Designing a minibinder against a Micromonosporaceae PKD domain-containing protein

An exposed β-strand poses a double chemical problem: its backbone needs precisely aligned hydrogen-bond partners, while the side chains around it need a complementary surface. The site on this PKD domain-containing protein from Micromonosporaceae offered such a strand, bearing a tryptophan and flanked by a loop of mixed charged and nonpolar residues.

Target sequence: MIPLGAGTLLEYRVTEAMWACTGVVRVAGFSFCLTDPDPPPRWHWQANDGGNGLVGATEGAVLVRTGCDGGWVNLSVELHAERPAPATVGWDEAVEISFRTAVGQSHVRSRRDGGTDFPRISFRGPGSYRIRVHARGRHHPAGGAVPDRPEDYLLQVWVAPPGHTEVLR

Starting binder sequence: RRPGEARMTNNQTRPDGSEVRVVADSDDAGRWRVVSITTITSPDDVDERTDEDLPRDLTLDQLEAFMAELA

In silico complex, binder last:
């Protein structure tokens, strides 16, 4: 067996998501987001993170806070039929929130560029979802030394009744 | 142009209990190509197709439709 890299075979055999997508998302204003097509004005002020510092939501919109104010971050999205086991090993932070969408057309977006290549987050249509946001590398040294390694994010999404925000890490 | 490529994986279980995994990559224009289709009947019975006849130049909607037809 020729080793292909530590995670290649494991990733192939381990994922339980119905859909998984890995790519990049453009950051603007220390954030990227998930929104329905026409969020209300000033939605980002209403998607308050409630003090967890990573993620907040309002009807039809989620705001994920990043450590960089622009550029690109790595993002993986997993859409699950049922609540997945937490993927907290190797992540610096993880927060689970509820997200409600009456329109049911929620997609990952840059606040400046609009749509992305990621699948529709509200994969079961209108309703209530849980989103578990994991982050790694958000805490950059100040002073202009930007690491070669960008910030990494994982979003796990499944249908669930609304619940309390839960800080897992 | 975007840095990096996106990769999408879809996993479905057929009525006979076998699983189908589809992997697709996007290009810098947001067009998708199917890279592999893997059918897993048992831990020892895995068939992976990677040939040049797999769909390419798909929109995201077309990719999702293709994956749904494999279930």
């Amino acid at each position: 067996m020729i080793p292909l890299g530590a995670g290649t075979l494991l990733e192939y055999r381990v994922t339980e998501a119905m859909w998984a997508c890995t790519g990049v998302v453009r950051v603007a204003g220390f954030s990227f987001c998930l929104t329905d097509p026409d969020p209300p004005p000033r939605w980002h002020w209403q998607a308050n993170d409630g003090g967890n510092g990573l993620v907040g939501a309002t009807e039809g919109a989620v705001l994920v806070r990043t450590g960089c104010d622009g550029g690109w971050v790595n993002l993986s999205v997993e859409l699950h039929a049922e609540r997945p086991a937490p993927a907290t090993v190797g992540w610096d932070e993880a927060v689970e929130i509820s997200f409600r969408t009456a329109v049911g057309q929620s997609h990952v977006r840059s606040r400046r560029d609009g749509g992305t290549d990621f699948p529709r987050i509200s994969f079961r249509g209108p309703g209530s979802y849980r989103i578990r946001v994991h982050a790694r590398g958000r805490h950059h040294p100040a002073g202009g030394a930007v690491p070669d390694r960008p910030e990494d994010y994982l979003l796990q999404v499944w249908v669930a009744p609304p619940g309390h925000t839960e800080v897992l890490r | 142009r975007r840095p990096g490529e996106a990769r999408m994986t879809n996993n479905q279980t057929r009525p006979d209990g076998s699983e189908v995994r589809v992997v697709a990559d996007s290009d810098d224009a947001g067009r998708w190509r199917v890279v592999s289709i893997t059918t897993i009947t048992s831990p020892d019975d895995v068939d992976e197709r990677t040939d040049e006849d797999l769909p390419r130049d798909l929109t995201l909607d077309q990719l999702e439709a293709f994956m749904a037809e494999l279930a």

All structures and outcomes described here were predicted by computation, and none was checked by experiment.

In the starting model, the 71-residue binder paired its first strand with the target's, the backbones of R7, T9 and N11 bonding to target T22, A20 and M18, respectively. Binder M8 and N10, together with E64 and M67 from the helix, surrounded target W19. Each variant was made from the best design so far, called the reference, and compared with it. All mutations were in the binder.

Variant 1. T9→I and N10→F changed the pairing strand, where T9 bonded to target A20 and N10 lay against target W19 while hydrogen-bonding to the M18 backbone. Predicted affinity rose sharply, and both were carried forward. In a shifted pose, I9 kept the backbone bond, while F10 met W19 but lost the bond to M18. Isoleucine's nonpolar, strand-favoring side chain or the new aromatic contact could have been responsible.

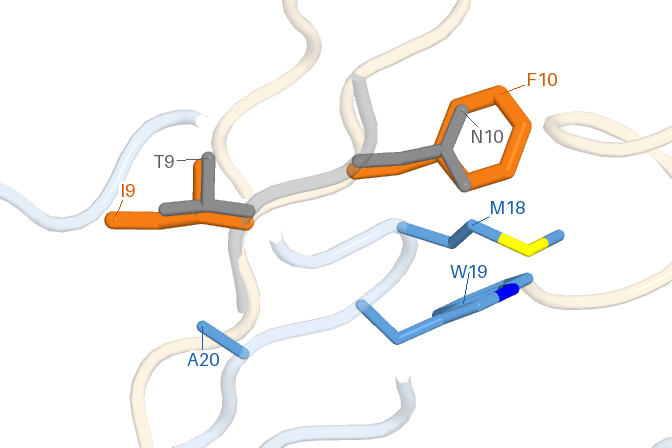
T9→I and N10→F beside target M18, W19 and A20, with old side chains in gray, new ones in orange and target residues in blue. Each close-up shows one of several predicted models, with close polar atoms joined by dashes; the text counts only contacts that most of the models share.

Variant 2. G4→A altered a loop residue that grazed target V24, R111 and D117, and M8→Y replaced a strand residue nestled against target W19, C21 and P119. The pair was predicted to be severely damaging and was discarded. No reliable binding pose emerged. A rigid phenol may not fit where flexible methionine did, although losing glycine's backbone freedom could also have mattered.

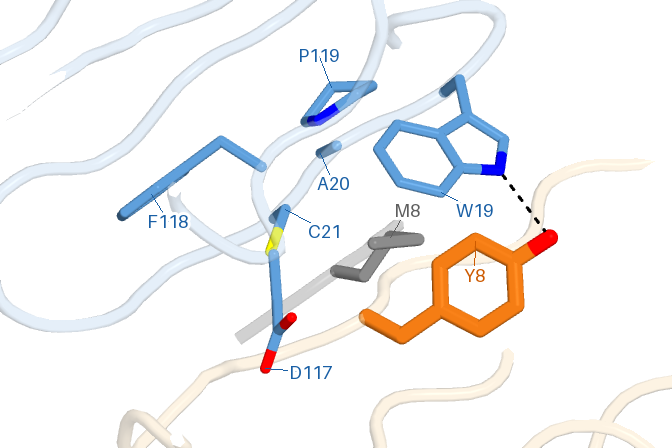
M8→Y among target W19, C21, F118 and P119.

Variant 3. F10→R in the strand and E64→D in the helix changed two partners of target W19; E64 also hydrogen-bonded to the target's R120 backbone. The modelled interface deteriorated badly, so the reference stood. The binder could not be placed with confidence. Arginine may have been costly to bury beside the indole, and aspartate may have been too short to reach R120.

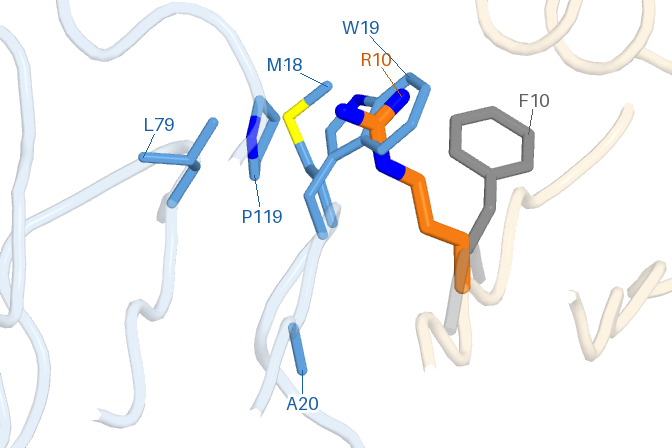
F10→R, laid onto the reference pose, near target M18, W19 and P119.

Variant 4. F10→N restored the original residue beside target W19, while L63→V shortened a helix residue with no persistent target contact. Predicted affinity rose, making this the reference. N10 regained its bond to the target's M18 backbone and still touched W19. Binder L60 and E64 picked up target F118 and P119, respectively, while binder M8 lost target C21. Phenylalanine was evidently dispensable, which pointed to I9 for the earlier gain; the present one could have reflected the restored bond or a resettled helix.

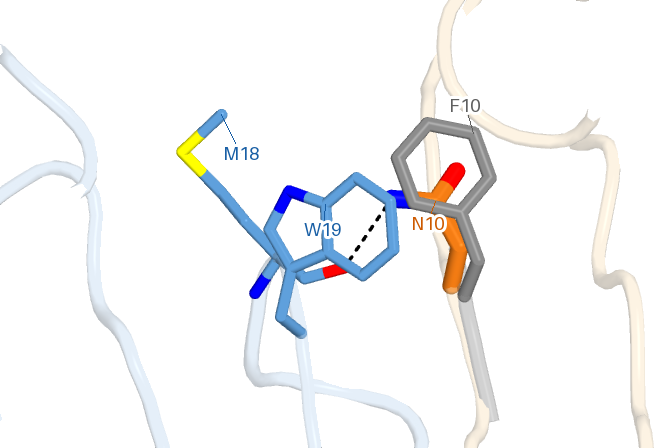
F10→N next to target M18 and W19.

Variant 5. M8→K, N11→W and E64→R were combined. M8 and E64 both rested on target W19 and P119, and N11 bonded to the backbones of target A17 and M18. Predicted affinity fell steeply, and none was kept. With no trustworthy pose, the cause was uncertain, but two positive charges beside a nonpolar patch and the loss of asparagine's amide were all plausible liabilities.

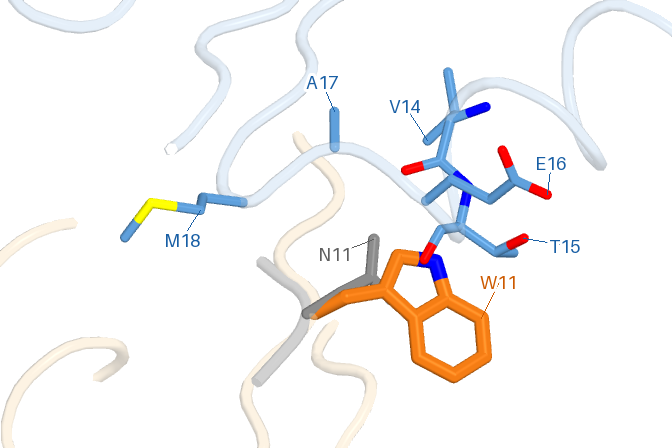
N11→W, superimposed on the reference pose, alongside target V14 through M18.

Variant 6. R1→L and G4→S modified the N-terminal loop. R1 had lain across target T22 and G23, its backbone bonding to target R149, and the G4 backbone had bonded to target D117. The modelled interface deteriorated, and the reference was retained. L1 merely brushed target W72, and S4 target V24, suggesting that the loop had lost its anchoring.

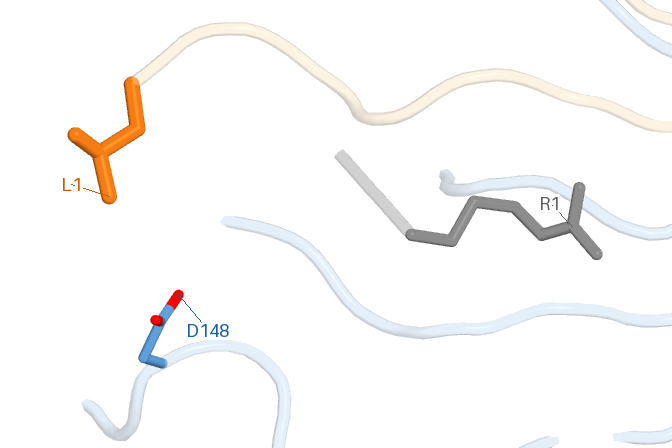
R1→L near target D148, with the old binder laid onto the new pose.

Variant 7. E19→R in the second strand and R56→H in a loop involved residues without lasting target contacts. Both together were predicted to be tolerated, with no clear gain, and were not adopted. Neither new side chain engaged the target, which probably explains why the charge changes mattered so little, although binder L60 did lose contact with target F118.

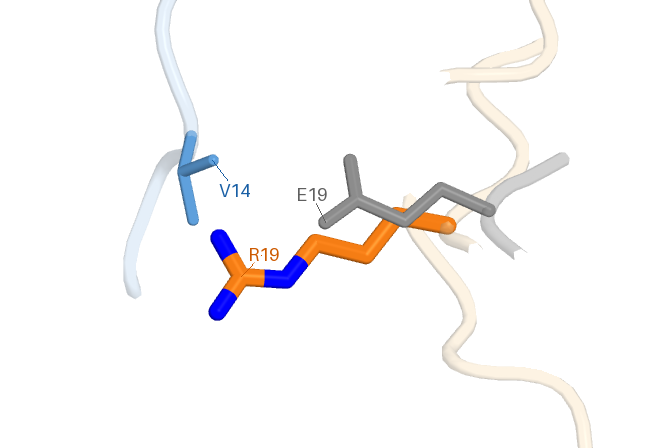
E19→R shown with target V14.

Variant 8. D28→A removed a loop carboxylate that skimmed target R111, and F66→Y added a hydroxyl to a helix residue with no regular target partner. The combination was predicted to be highly damaging and was dropped. Neither new residue held a target contact, and binder L60 gained one with target D117, so the contacts did not explain the loss. Disturbed packing within the binder was one possibility.

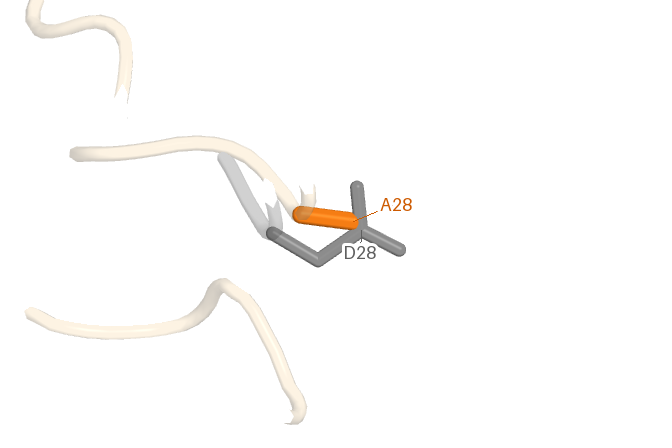
D28→A, with no target residue close enough to be drawn.

Variant 9. A6→R and I9→T both fell in the pairing strand, where A6 lightly touched target C21, T22, G23 and D117 and I9 bonded to target A20. A large fall in predicted affinity left the reference unchanged. No dependable pose was found. Arginine may have crowded the end of the strand, while threonine may have undone the suspected benefit of isoleucine.

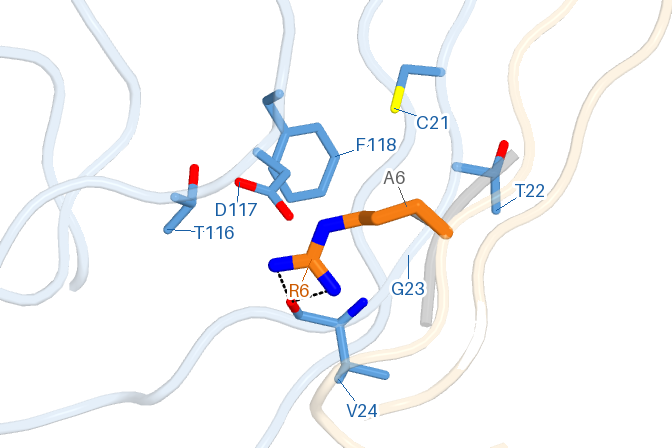
A6→R amid target C21 through V24 and T116 through F118.

Variant 10. A6→G removed that lightly contacting methyl group, and L60→A truncated a helix residue resting on target T116 and F118. The modelled interface deteriorated greatly, and both were rejected. The binder shifted: A60 contacted and hydrogen-bonded to target D117, binder W32 reached target C21 and D117, and binder E64 formed a salt bridge with target R120, while binder P3 left target V24. These additions apparently could not offset the lost leucine packing, a more flexible strand, or both.

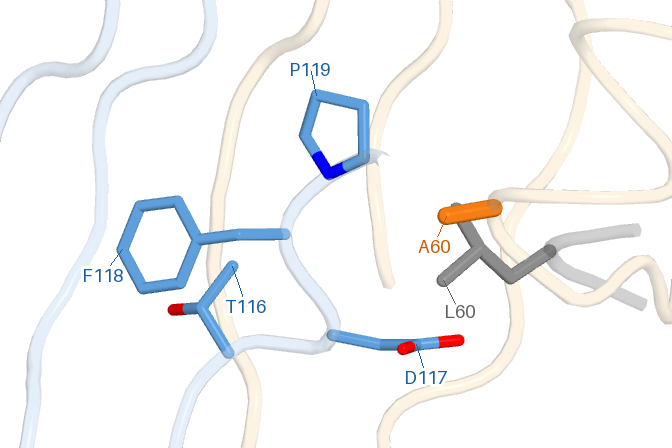
L60→A opposite target T116, D117, F118 and P119.

Variant 11. I9→V trimmed the residue paired with target A20, while A29→M and A68→L enlarged residues at the fringes of target R111 and W19, respectively. Predicted affinity was essentially unchanged, and the reference stayed. V9 preserved the backbone bond, M29 remained peripheral, and L68 settled against W19 without a net benefit to the variant. Valine, also nonpolar and β-branched, seemed an adequate substitute for isoleucine.

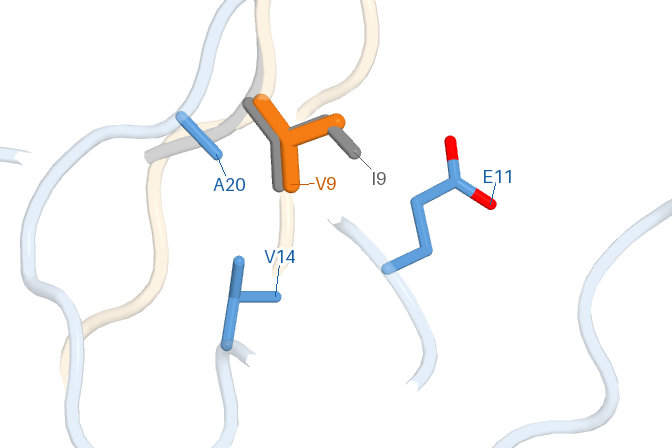
I9→V with target E11, V14 and A20.

Variant 12. S18→T in the second strand, D28→A in a loop and E69→G in the helix came together; only D28 had even a marginal contact, with target R111. The set was predicted to be advantageous and became the reference. A28 stayed marginal and the others made no stable target contact, leaving the gain unexplained. Its inclusion here did make D28→A a less likely culprit than F66→Y in variant 8.

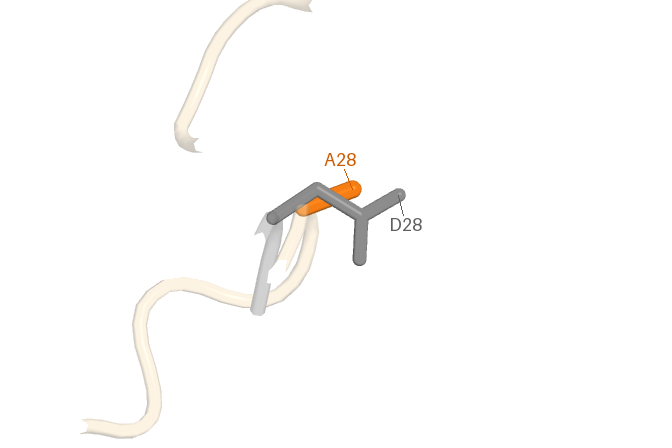
The D28→A site, without any target residue near enough to show.

Variant 13. M8→F, N11→L and A28→D changed, respectively, the methionine against target W19 and P119, the asparagine bonded to target A17 and M18, and the alanine near target R111. Predicted affinity fell drastically, and the reference held. The model gave no convincing pose. Since earlier references had accommodated D28, suspicion rested mainly on the rigid ring at position 8 and the missing amide at 11.

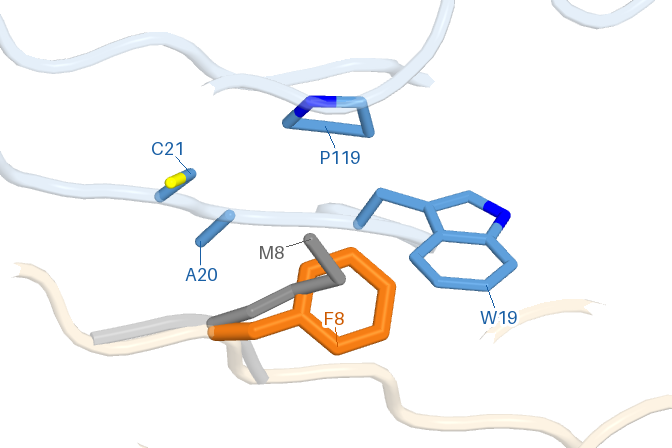
M8→F, placed on the reference pose, with target W19, A20, C21 and P119.

Variant 14. I9→Q and N11→L altered the strand residues bonded to target A20 and to target A17 and M18. This pair was predicted to be damaging and was set aside. Both backbone pairings survived, but L11 traded the A17 hydrogen bond for contact with target E16. The pose shifted, separating binder R1 from target T22 and binder P3 from target V24. Side chains thus seemed to matter beyond backbone pairing, and the milder loss with L11 here hinted that F8 had contributed in variant 13.

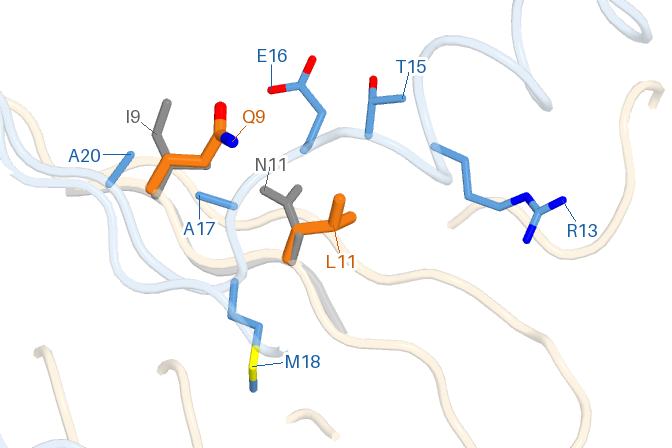
N11→L and I9→Q beside target E16, A17, M18 and A20.

Variant 15. I9→T reverted the partner of target A20, and A71→P changed the last residue, which had no sustained target contact. Predicted affinity fell, so neither was retained. T9 kept its backbone bond, but the binder moved: its W32 and A68 met target D117 and W19, while its R1 and G4 lost their hold on target T22, G23 and D117. This fitted a preference for a nonpolar residue at position 9, though proline's effect was not separable.

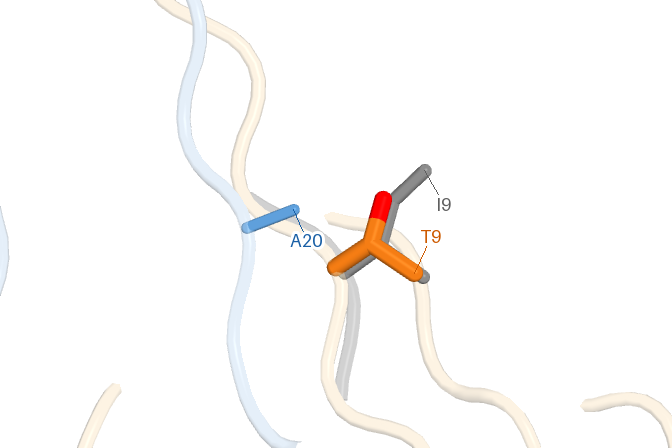
I9→T across from target A20.

Variant 16. P3→S replaced a loop proline lying on target V24 and W72, N11→G removed the amide bonded to target A17, and E64→D shortened the partner of target W19, P119 and R120. The modelled interface deteriorated severely, and the variant was discarded. No pose could be assigned reliably. Three separate attachments had probably been weakened at once.

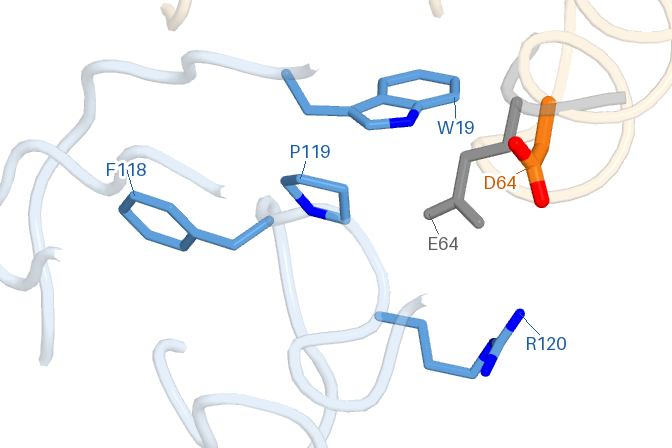
E64→D, overlaid on the reference pose, with target W19, F118, P119 and R120.

Variant 17. A6→H and N11→W put rings at both ends of the pairing strand, near target T22 and M18 respectively, while M67→L changed a helix contact with target W19. Together they were predicted to be strongly damaging, and none went forward. The binder's position was left uncertain. The rings may have obstructed strand pairing, and branched leucine may have fitted the indole less well than methionine.

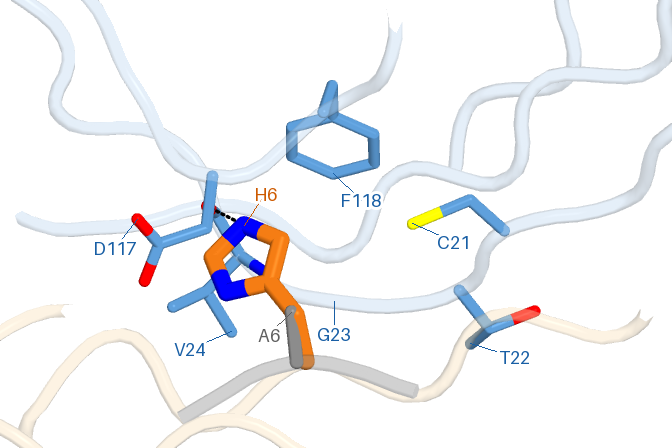
A6→H near target C21 through V24, D117 and F118.

Variant 18. G4→A, A6→R and I9→T affected the glycine bonded to target D117, the alanine grazing target C21 through G23, and the partner of target A20. Predicted affinity fell a long way, and the reference remained. R6 reached target C21 and F118 and bonded to the V24 backbone, and T9 stayed paired. In the shifted pose, however, A4 disengaged, binder R1 lost target T22 and G23, and binder P3 lost target W72. Arginine could therefore be accommodated, but its contacts apparently did not compensate for the displaced N-terminal loop and the loss of isoleucine.

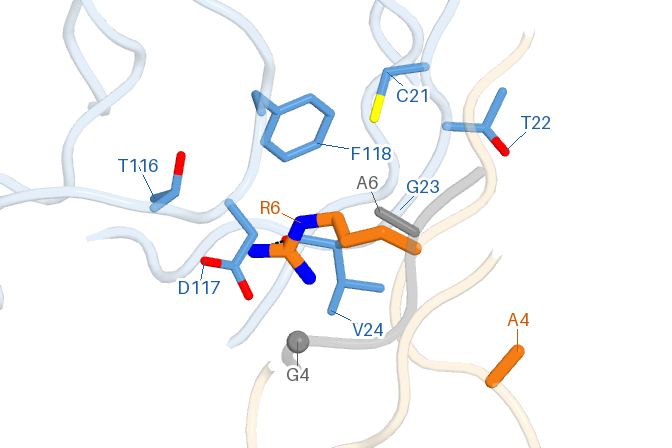
A6→R and G4→A with target C21 through V24 and T116 through F118.

The best design overall was variant 12, carrying T9→I, S18→T, D28→A, L63→V and E69→G relative to the start. Its interface was confidently modelled, and its predicted affinity was far higher than that of the starting binder.

Final binder sequence: RRPGEARMINNQTRPDGTEVRVVADSDAAGRWRVVSITTITSPDDVDERTDEDLPRDLTLDQVEAFMAGLA

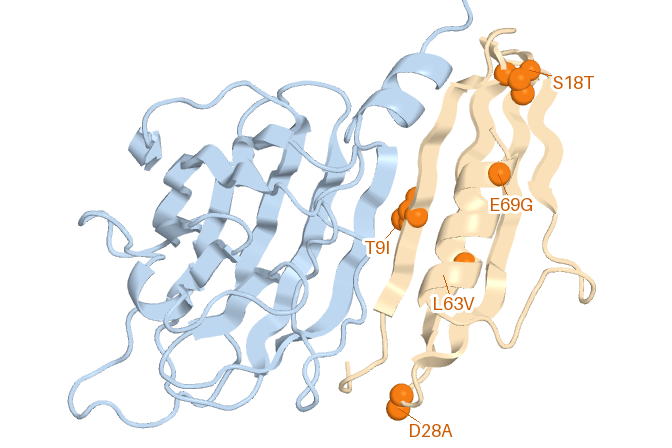
The whole final complex, with the target in pale blue, the binder in pale orange and side chains that differ from the start as orange spheres.

Because mutations always came in groups, the preferences at individual positions remained inferences. The predictions favored a binder strand pairing through positions 7, 9 and 11 with target T22, A20 and M18. Position 9 did best with nonpolar, β-branched isoleucine or valine. Asparagines at 10 and 11 added hydrogen bonds to the target backbone, and every variant that replaced N11 fared worse. Around target W19 and P119, the favored binder residues were flexible methionines at 8 and 67 and a glutamate at 64 long enough to reach the target's R120 backbone. Binder L60 covered target T116 and F118, while binder R1, P3 and G4 held the N-terminal loop against the target, with a small alanine at 6.

The predictions disfavored variants with aromatic or charged residues at binder position 8, polar residues at 9, arginine at 10, glycine or bulky residues at 6, a truncated side chain at 60, or aspartate or arginine at 64. Above all, they favored preserving the strand pairing, the enclosure of target W19 and the N-terminal contacts together over gaining new contacts at their expense.